Antibody mutants against a bacterial Cro/CI family regulator

The surface this antibody Fv covers on its target, a bacterial Cro/CI family transcriptional regulator, is made of short helices and the loops between them. It mixes basic side chains, mostly arginines, with exposed nonpolar ones. All structures and effects described here come from computation and scoring of the interface, not from experiment.

Target: MEPLLRAVSLAGGQTALARRIGKTQSHVAQWLRRGRVGPTACIPIETALGGQVTRYELRPDVFGKPPPSSPPWPSEALR

Starting design: VH: QVQLQQPGTELVNPGASLKMSCKTSGYNFTDSLIHWVKQTPGQGLEWIGAIFPYDDKTSYSQKFKGKATLTTDTSSSTAYMQLSSLTSEDSAVYYCARQDMDEKIYWGQGTSVTVSS VL: QIVLTQSPSSLAVSVGEKVTLSCKSSQSFSGGNYGDDDLAWYQQKSGRSPKLLLHWVDTRASGVPDRFTGSGSGTDFTLTISSVKAEDLAVYYCQQQDGLRLTFGGGTKLEIK

Here is the predicted structure of the unmutated complex.
Amino acid sequence: MEPLLRAVSLAGGQTALARRIGKTQSHVAQWLRRGRVGPTACIPIETALGGQVTRYELRPDVFGKPPPSSPPWPSEALR
Amino acid sequence: QVQLQQPGTELVNPGASLKMSCKTSGYNFTDSLIHWVKQTPGQGLEWIGAIFPYDDKTSYSQKFKGKATLTTDTSSSTAYMQLSSLTSEDSAVYYCARQDMDEKIYWGQGTSVTVSS
Amino acid sequence: QIVLTQSPSSLAVSVGEKVTLSCKSSQSFSGGNYGDDDLAWYQQKSGRSPKLLLHWVDTRASGVPDRFTGSGSGTDFTLTISSVKAEDLAVYYCQQQDGLRLTFGGGTKLEIK
Repeated sequence: MEPLLRAVSLAGGQTALARRIGKTQSHVAQWLRRGRVGPTACIPIETALGGQVTRYELRPDVFGKPPPSSPPWPSEALR
Repeated sequence: QVQLQQPGTELVNPGASLKMSCKTSGYNFTDSLIHWVKQTPGQGLEWIGAIFPYDDKTSYSQKFKGKATLTTDTSSSTAYMQLSSLTSEDSAVYYCARQDMDEKIYWGQGTSVTVSS
Repeated sequence: QIVLTQSPSSLAVSVGEKVTLSCKSSQSFSGGNYGDDDLAWYQQKSGRSPKLLLHWVDTRASGVPDRFTGSGSGTDFTLTISSVKAEDLAVYYCQQQDGLRLTFGGGTKLEIK
């Protein structure tokens, strides 16, 4: 629940998040009412928010732990 | 219109491998999760595994690890399942099924596999 | 592993009757953080693939008539057909999802007298 609420906040609301992932506000409202995002929406949300909310946060039961960070530069530069 | 097209029937010899296709259309292939499900006469529906076309991440039922291998070809919007070392116990109808962002699952028409004894 | 038990295994009813099909889960599906129930119902007619009727317990898929309704929570779920039609002859399956794994009930065969 908390990661989805953060995604909604970062996008600027339910309608704004929905628009960025090609869905309707009603879809986002249903996820909020159910308390979880469907497995297939996690990557679109992550992509739309530039990784600020990840698939691993949204559905840890589906995606497990994130892989070890291995960016082209030090991981502290990714904050 | 979303479609998942599967070959209707496959006749195969014991011990062979079979790679079956699930050609999709009517949606963005990488925005979905593809499940594979086995149905035998008198038995219900058994989940085999799933694949994310976005990054080819797979998950398998323990029963089907070593038996089934899931792959995709994004350029043709096609998912594949390969079954190895076929026996008569593998004779079944095999479905591919698409799960959308609302977790709704839509099924292909199924491939009826018969392994001759 | 979740086990879904459907009852009855089969039944025969007349056109126009109300039918209630049961699906019971071996585990409460409250998903740790949420009281969310990830239950779907499918209709499978002979020789056909399963067709989605309901998802998220009670949300009808597009094109599904309103005589099909779902209810329940926790471990006990029902599919109700308010007035059965001849075309409703089928096997009905319930399904839950745990992570990526799909678990299916054994099915209920609905016959028309």

Numbering is sequential along each chain rather than by an antibody scheme. Binder residues are marked VH or VL, and unmarked residues belong to the target. Each mutant is built on, and compared with, the working design, which is the best one so far.

The first mutant combines VH E103->D and VL D38->Y, and predicted affinity falls. In the starting design, VH E103 in CDR-H3 lies against G38 and P39, while VL D38 in CDR-L1 forms a salt bridge with R36. The mutant has no reliable binding pose. Shortening one acid and neutralizing the other could each weaken the fit to this basic loop. The starting design stays.

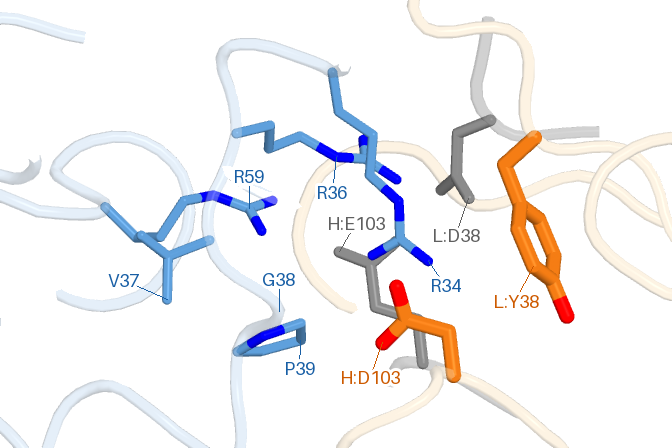
VH E103->D and VL D38->Y near target R36, G38 and P39, with old side chains gray, new ones orange and target residues blue. Each close-up shows one of several predicted models, with close polar atoms joined by dashes; the text follows the consensus of the predictions, so the two can differ.

With VH Q99->N and VH M101->W, both in CDR-H3, computed binding goes down. VH Q99 only grazes T40, but VH M101 fits against K23, A41 and P44 and makes a backbone hydrogen bond to T40. The mutant cannot be placed with confidence. A rigid indole may be too bulky for the space that flexible methionine fills, though the other mutation could contribute. Neither is kept.

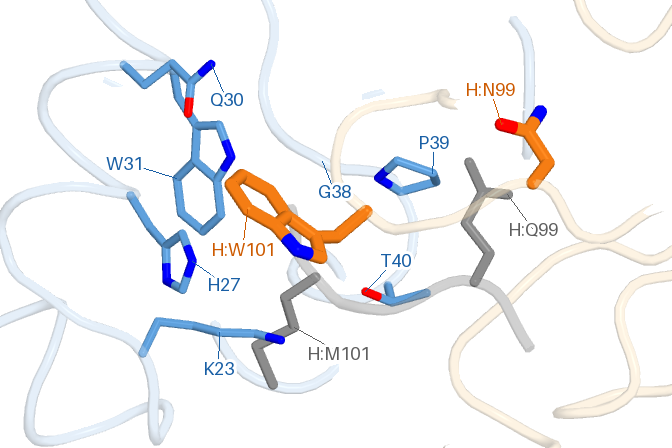
VH M101->W and VH Q99->N with target K23, H27, W31 and T40.

VH K57->L together with VL D36->Y is superior by the score. In CDR-H2, the lysine hardly reaches F63, whereas leucine packs against it, a natural pairing of nonpolar groups. In CDR-L1, tyrosine lies against R34 as the aspartate did, offering a broader face to the arginine. VH F52 also gains contact with T40. Either mutation may account for the gain, and both enter the working design.

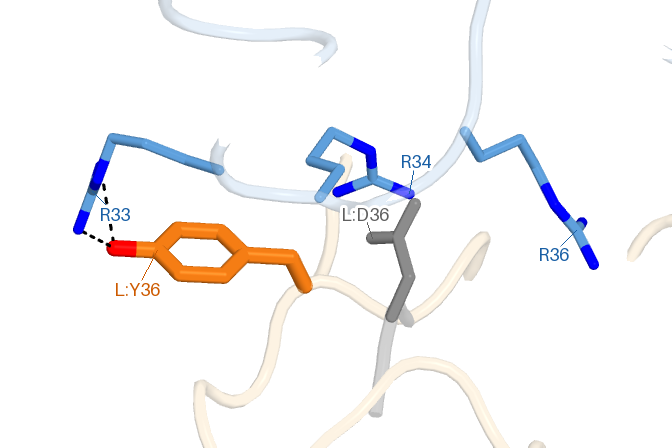
VL D36->Y beside target R33, R34 and R36.

Predicted affinity falls steeply for VH D100->T with VL G99->R. Both original residues are now marginal contacts, VH D100 at T40 and, in CDR-L3, VL G99 near R59, D61 and V62. No dependable pose emerges for the mutant. Arginine may crowd a spot occupied by glycine, and both mutations make the binder more positive against a basic surface. The pair is dropped.

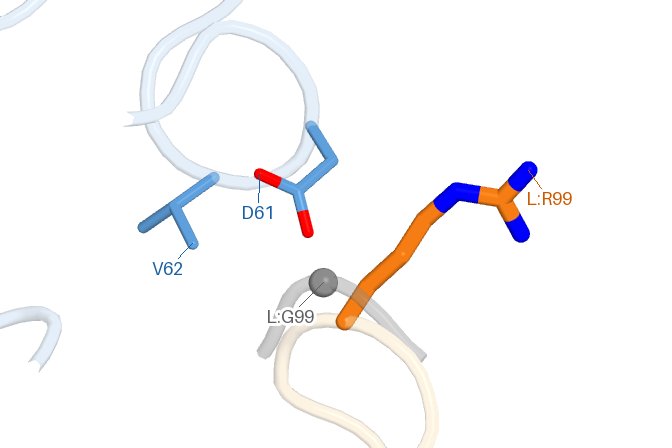
VL G99->R near target D61 and V62.

The combination of VH F52->R and VL Y34->F is predicted to diminish binding greatly and is discarded. VH F52 in CDR-H2 rests on T40, I43 and F63, while VL Y34 has no stable contact in the working design. The mutant's placement is uncertain. The likelier cause is putting a charge on a largely nonpolar patch, since the light-chain mutation removes only a hydroxyl.

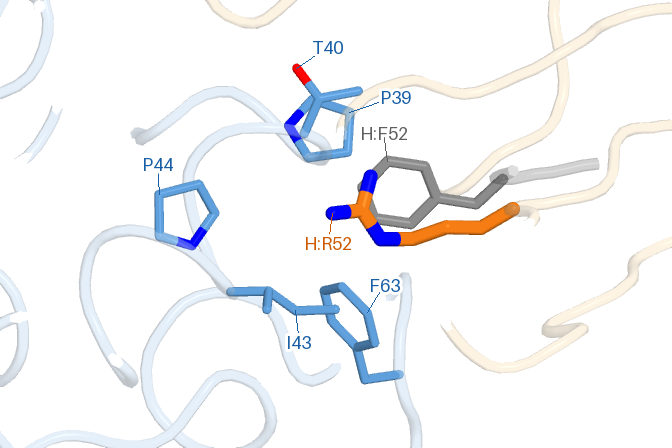
VH F52->R among target P39, T40, I43 and F63.

VH L57->M plus VL D38->W leaves computed binding about level. Methionine covers F63 as leucine does. VL D38 only brushes R34 and R36 in this model, and tryptophan packs against R36 in its place. Both positions seem to have some latitude, unless opposing effects cancel. The working design is unchanged.

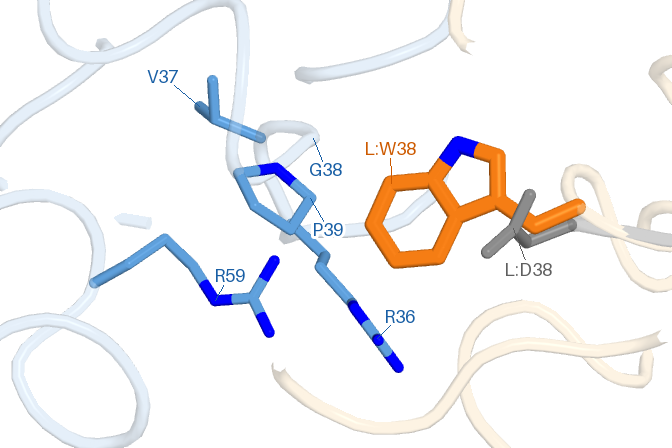
VL D38->W near target R36, P39 and R59, with the old binder laid onto the new pose.

The single mutation VH D102->M scores about the same as the working design. The CDR-H3 aspartate scarcely meets H27, while methionine spreads across H27, Q30 and W31 on one helix. A long nonpolar chain looks suited to these rings, but the added contact brings no clear gain here, and the contacts do not show why. The aspartate stays.

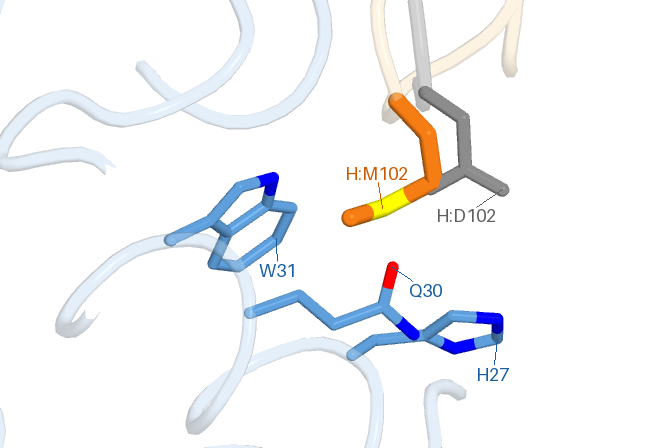
VH D102->M against target H27, Q30 and W31.

For VH D55->A, predicted affinity rises. This CDR-H2 position gives up a salt bridge with R55 and instead packs on F63. An exposed ion pair often earns little once the cost of shedding water is paid, and a small methyl group plausibly sits better beside the phenyl ring. As the only mutation, the alanine gets the credit and joins the working design.

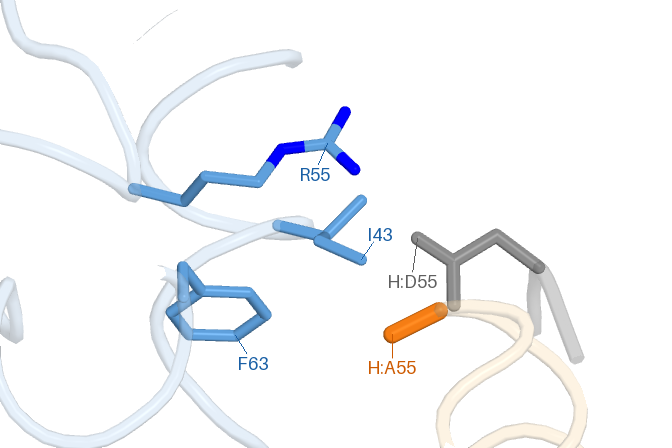
VH D55->A with target I43, R55 and F63.

VH F52->H with VH Y54->V is inferior by the score. The phenylalanine covers P39, T40 and F63, but histidine packs only on I43. Valine loses the tyrosine's hold on I43, and VH A55 comes off F63. CDR-H3 gains a backbone hydrogen bond to T40 and contact with P44, but loses contact with W31. The smaller side chains apparently leave the nonpolar patch poorly covered, and neither is retained.

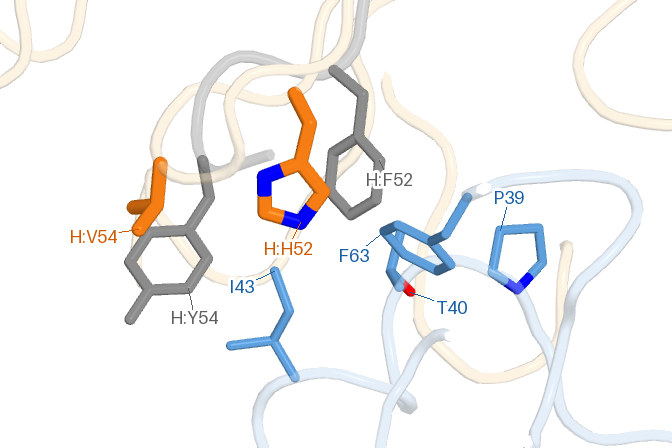
VH F52->H and VH Y54->V facing target P39, T40, I43 and F63.

Computed binding goes up with VH D31->N and VL G35->N. In CDR-H1, the aspartate merely skims T40, whereas asparagine hydrogen-bonds to its backbone. An amide can donate a hydrogen bond, which a carboxylate cannot. VL G35 lightly touches R34, and its replacement has no lasting contact. The heavy-chain mutation is therefore the likelier source of the gain, but both are carried forward.

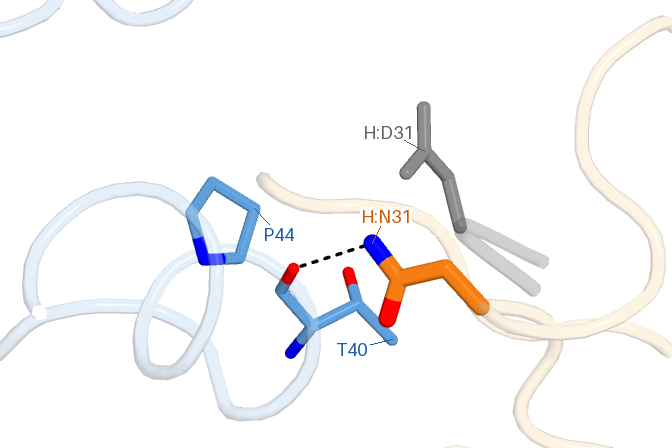
VH D31->N near target T40 and P44.

Pairing VH N31->Y with VH M101->D is predicted to diminish binding. Tyrosine loses the hydrogen bond to T40 and only grazes T40 and P44. Aspartate gains a salt bridge with K23, hydrogen bonds to W31 and T40, and contact with H27, but gives up methionine's packing on A41 and P44. VH E103 also leaves G38. The new polar contacts apparently fail to repay these losses, so the mutant is set aside.

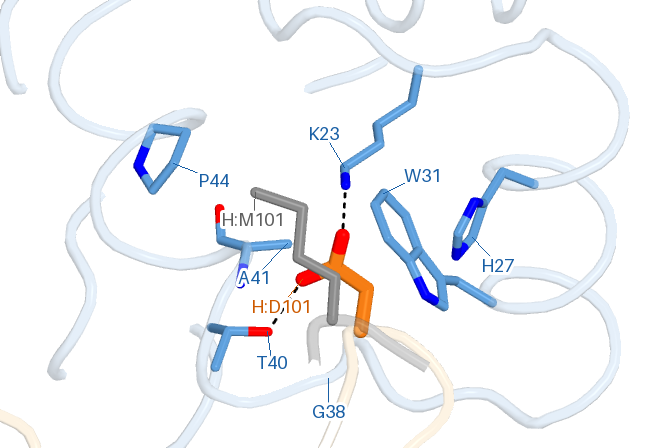
VH M101->D among target K23, H27, W31, T40, A41 and P44.

When VH N31->Y is combined with VL Y36->Q, predicted affinity falls sharply. The hydrogen bond to the T40 backbone again disappears. VL Y36 lies against both R34 and R36, while glutamine keeps only R34. Contact thins at two separate sites, and their shares of the loss cannot be separated. The working design stands.

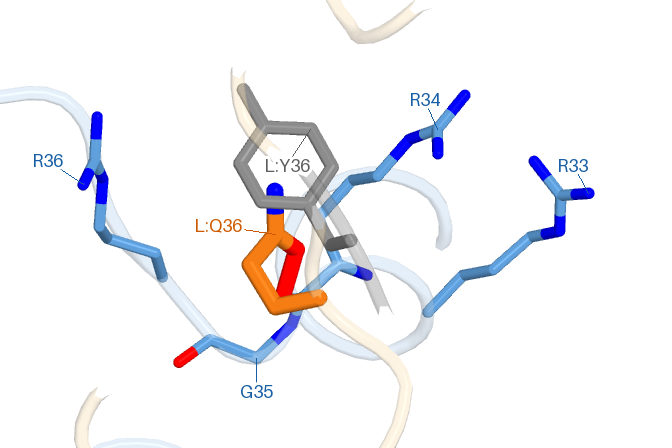
VL Y36->Q beside target R33, R34, G35 and R36.

On its own, VH N31->T makes computed binding go down. Threonine barely reaches T40, and the backbone hydrogen bond is gone. This isolates the position and suggests that the reach and geometry of the amide matter, since aspartate, tyrosine and threonine all miss that bond. The asparagine remains.

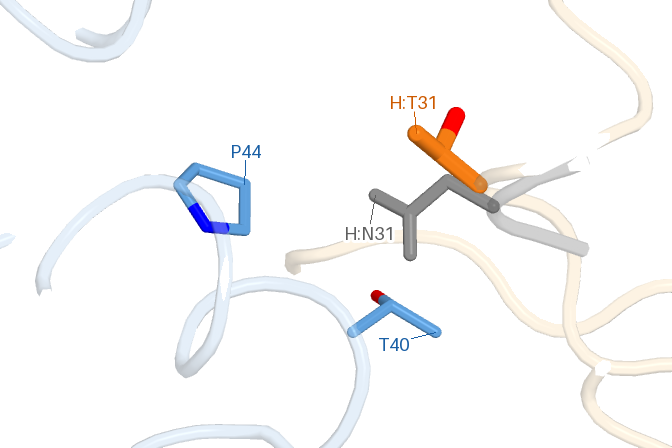
VH N31->T near target T40 and P44.

A mutant carrying VL Y36->E and VL L100->F is far inferior by the score. Glutamate touches R34 without forming a salt bridge and loses R36. In CDR-L3, phenylalanine meets V62 just as leucine does. VL Y34 picks up R36 and VL N35 makes a backbone hydrogen bond with R34, but VH E103 slips off P39. The contacts do not fully explain so large a drop, though the bigger ring may shift the fit. Both mutations are dropped.

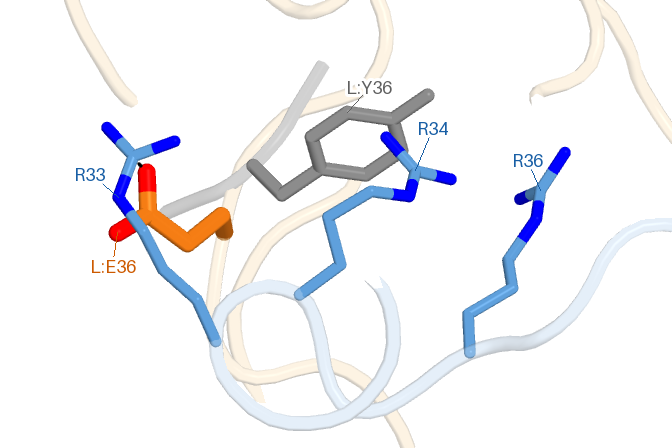
VL Y36->E with target R33, R34 and R36.

Predicted affinity holds roughly steady with VH M101->F and VL G31->D. Phenylalanine keeps K23, T40 and A41 and adds H27 and W31, but loses P44 and the backbone hydrogen bond to T40. The salt bridge from VH E103 to R36 also goes. VL position 31 has no stable contact with either residue. Gains and losses seem to balance, and the working design is retained.

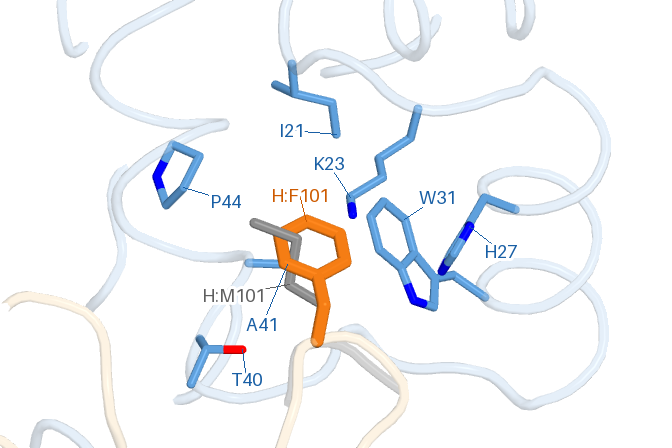
VH M101->F among target K23, H27, W31, T40, A41 and P44.

VH A55->N alone is predicted to diminish binding severely. Alanine packs against F63, and with asparagine no trustworthy pose is found. Both aspartate and asparagine thus score below alanine, which suggests that this spot prefers a small nonpolar side chain to a larger polar one. Alanine stays.

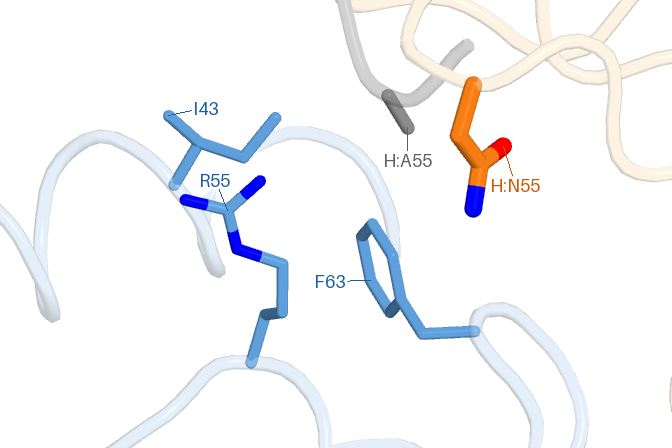
VH A55->N with target I43, R55 and F63.

Together, VH Y54->L and VH D102->M are predicted to boost binding. Leucine keeps the contact with I43 that valine lost earlier, probably because it reaches farther. Methionine trades the aspartate's hydrogen bond to H27 for packing on H27, Q30 and W31. It was neutral alone in an earlier background, so the gain may come from the leucine, the combination or the intervening changes. Both enter the working design.

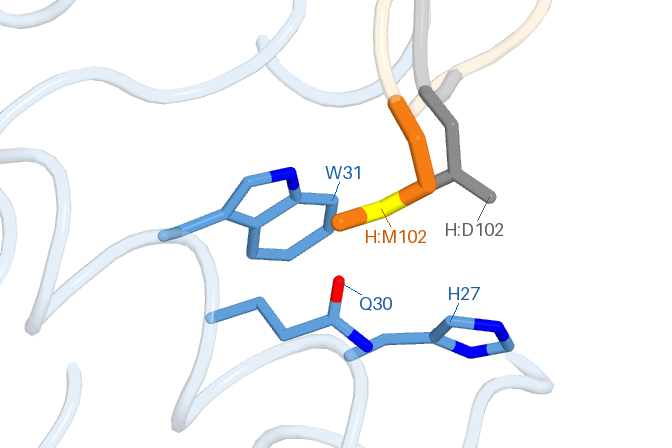
VH D102->M alongside target H27, Q30 and W31.

With VL Y34->H and VL Y36->Q, computed binding is essentially unchanged. VL Y34 only brushes L32, R33 and G35, and histidine makes no steady contact. Glutamine exchanges packing on R34 and R36 for a hydrogen bond to the G35 backbone, while VL W56 in CDR-L2 shifts from Q30 to R36. Tyrosine at VL position 36 therefore looks replaceable in this setting. The mutant is not adopted.

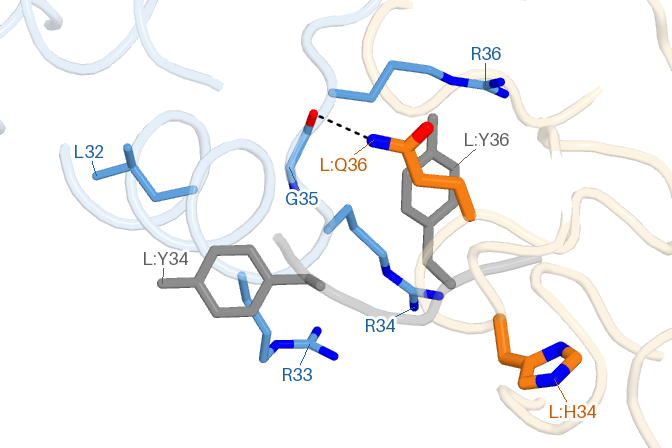
VL Y36->Q and VL Y34->H near target L32, R33, R34, G35 and R36.

The best design overall carries VH D31->N, VH Y54->L, VH D55->A, VH K57->L, VH D102->M, VL G35->N and VL D36->Y. It is far superior to the start by the score, and its interface is predicted with confidence.

Final design: VH: QVQLQQPGTELVNPGASLKMSCKTSGYNFTNSLIHWVKQTPGQGLEWIGAIFPLADLTSYSQKFKGKATLTTDTSSSTAYMQLSSLTSEDSAVYYCARQDMMEKIYWGQGTSVTVSS VL: QIVLTQSPSSLAVSVGEKVTLSCKSSQSFSGGNYNYDDLAWYQQKSGRSPKLLLHWVDTRASGVPDRFTGSGSGTDFTLTISSVKAEDLAVYYCQQQDGLRLTFGGGTKLEIK

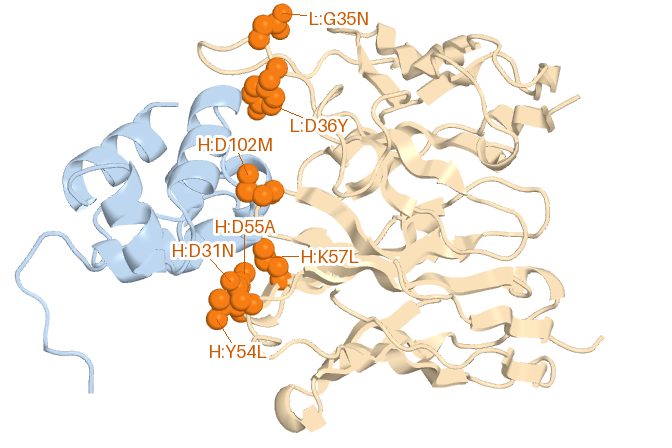
The whole final complex, with the target pale blue, the binder pale orange and side chains that differ from the start as orange spheres.

The predictions favor nonpolar cover for the patch formed by P39, I43, V62 and F63. That means phenylalanine at VH 52, leucine at VH 54, a small alanine at VH 55 and leucine or methionine at VH 57, flanked by VH L33 and VL L100. At T40 they favor backbone hydrogen bonds, from an amide at VH 31 and from the main chain of VH M101. Methionines at VH 101 and VH 102 cover K23, A41 and the H27 to W31 helix, with phenylalanine tolerated at VH 101.

The arginines are met by a mix of acids and rings. VH E103 pairs with R36 and R59, VL D38 pairs with R36, and VL Y36 and VL W56 lie against R34, although VL 36 and VL 38 allow some variation. The clearest things to avoid are larger polar residues at VH 55 and losing the amide at VH 31. Paired mutations also caution against polar or charged residues at VH 52, valine at VH 54, tryptophan or aspartate at VH 101 and arginine at VL 99. A salt bridge is not automatically an asset on this basic target, and next to F63 the predictions prefer close nonpolar packing.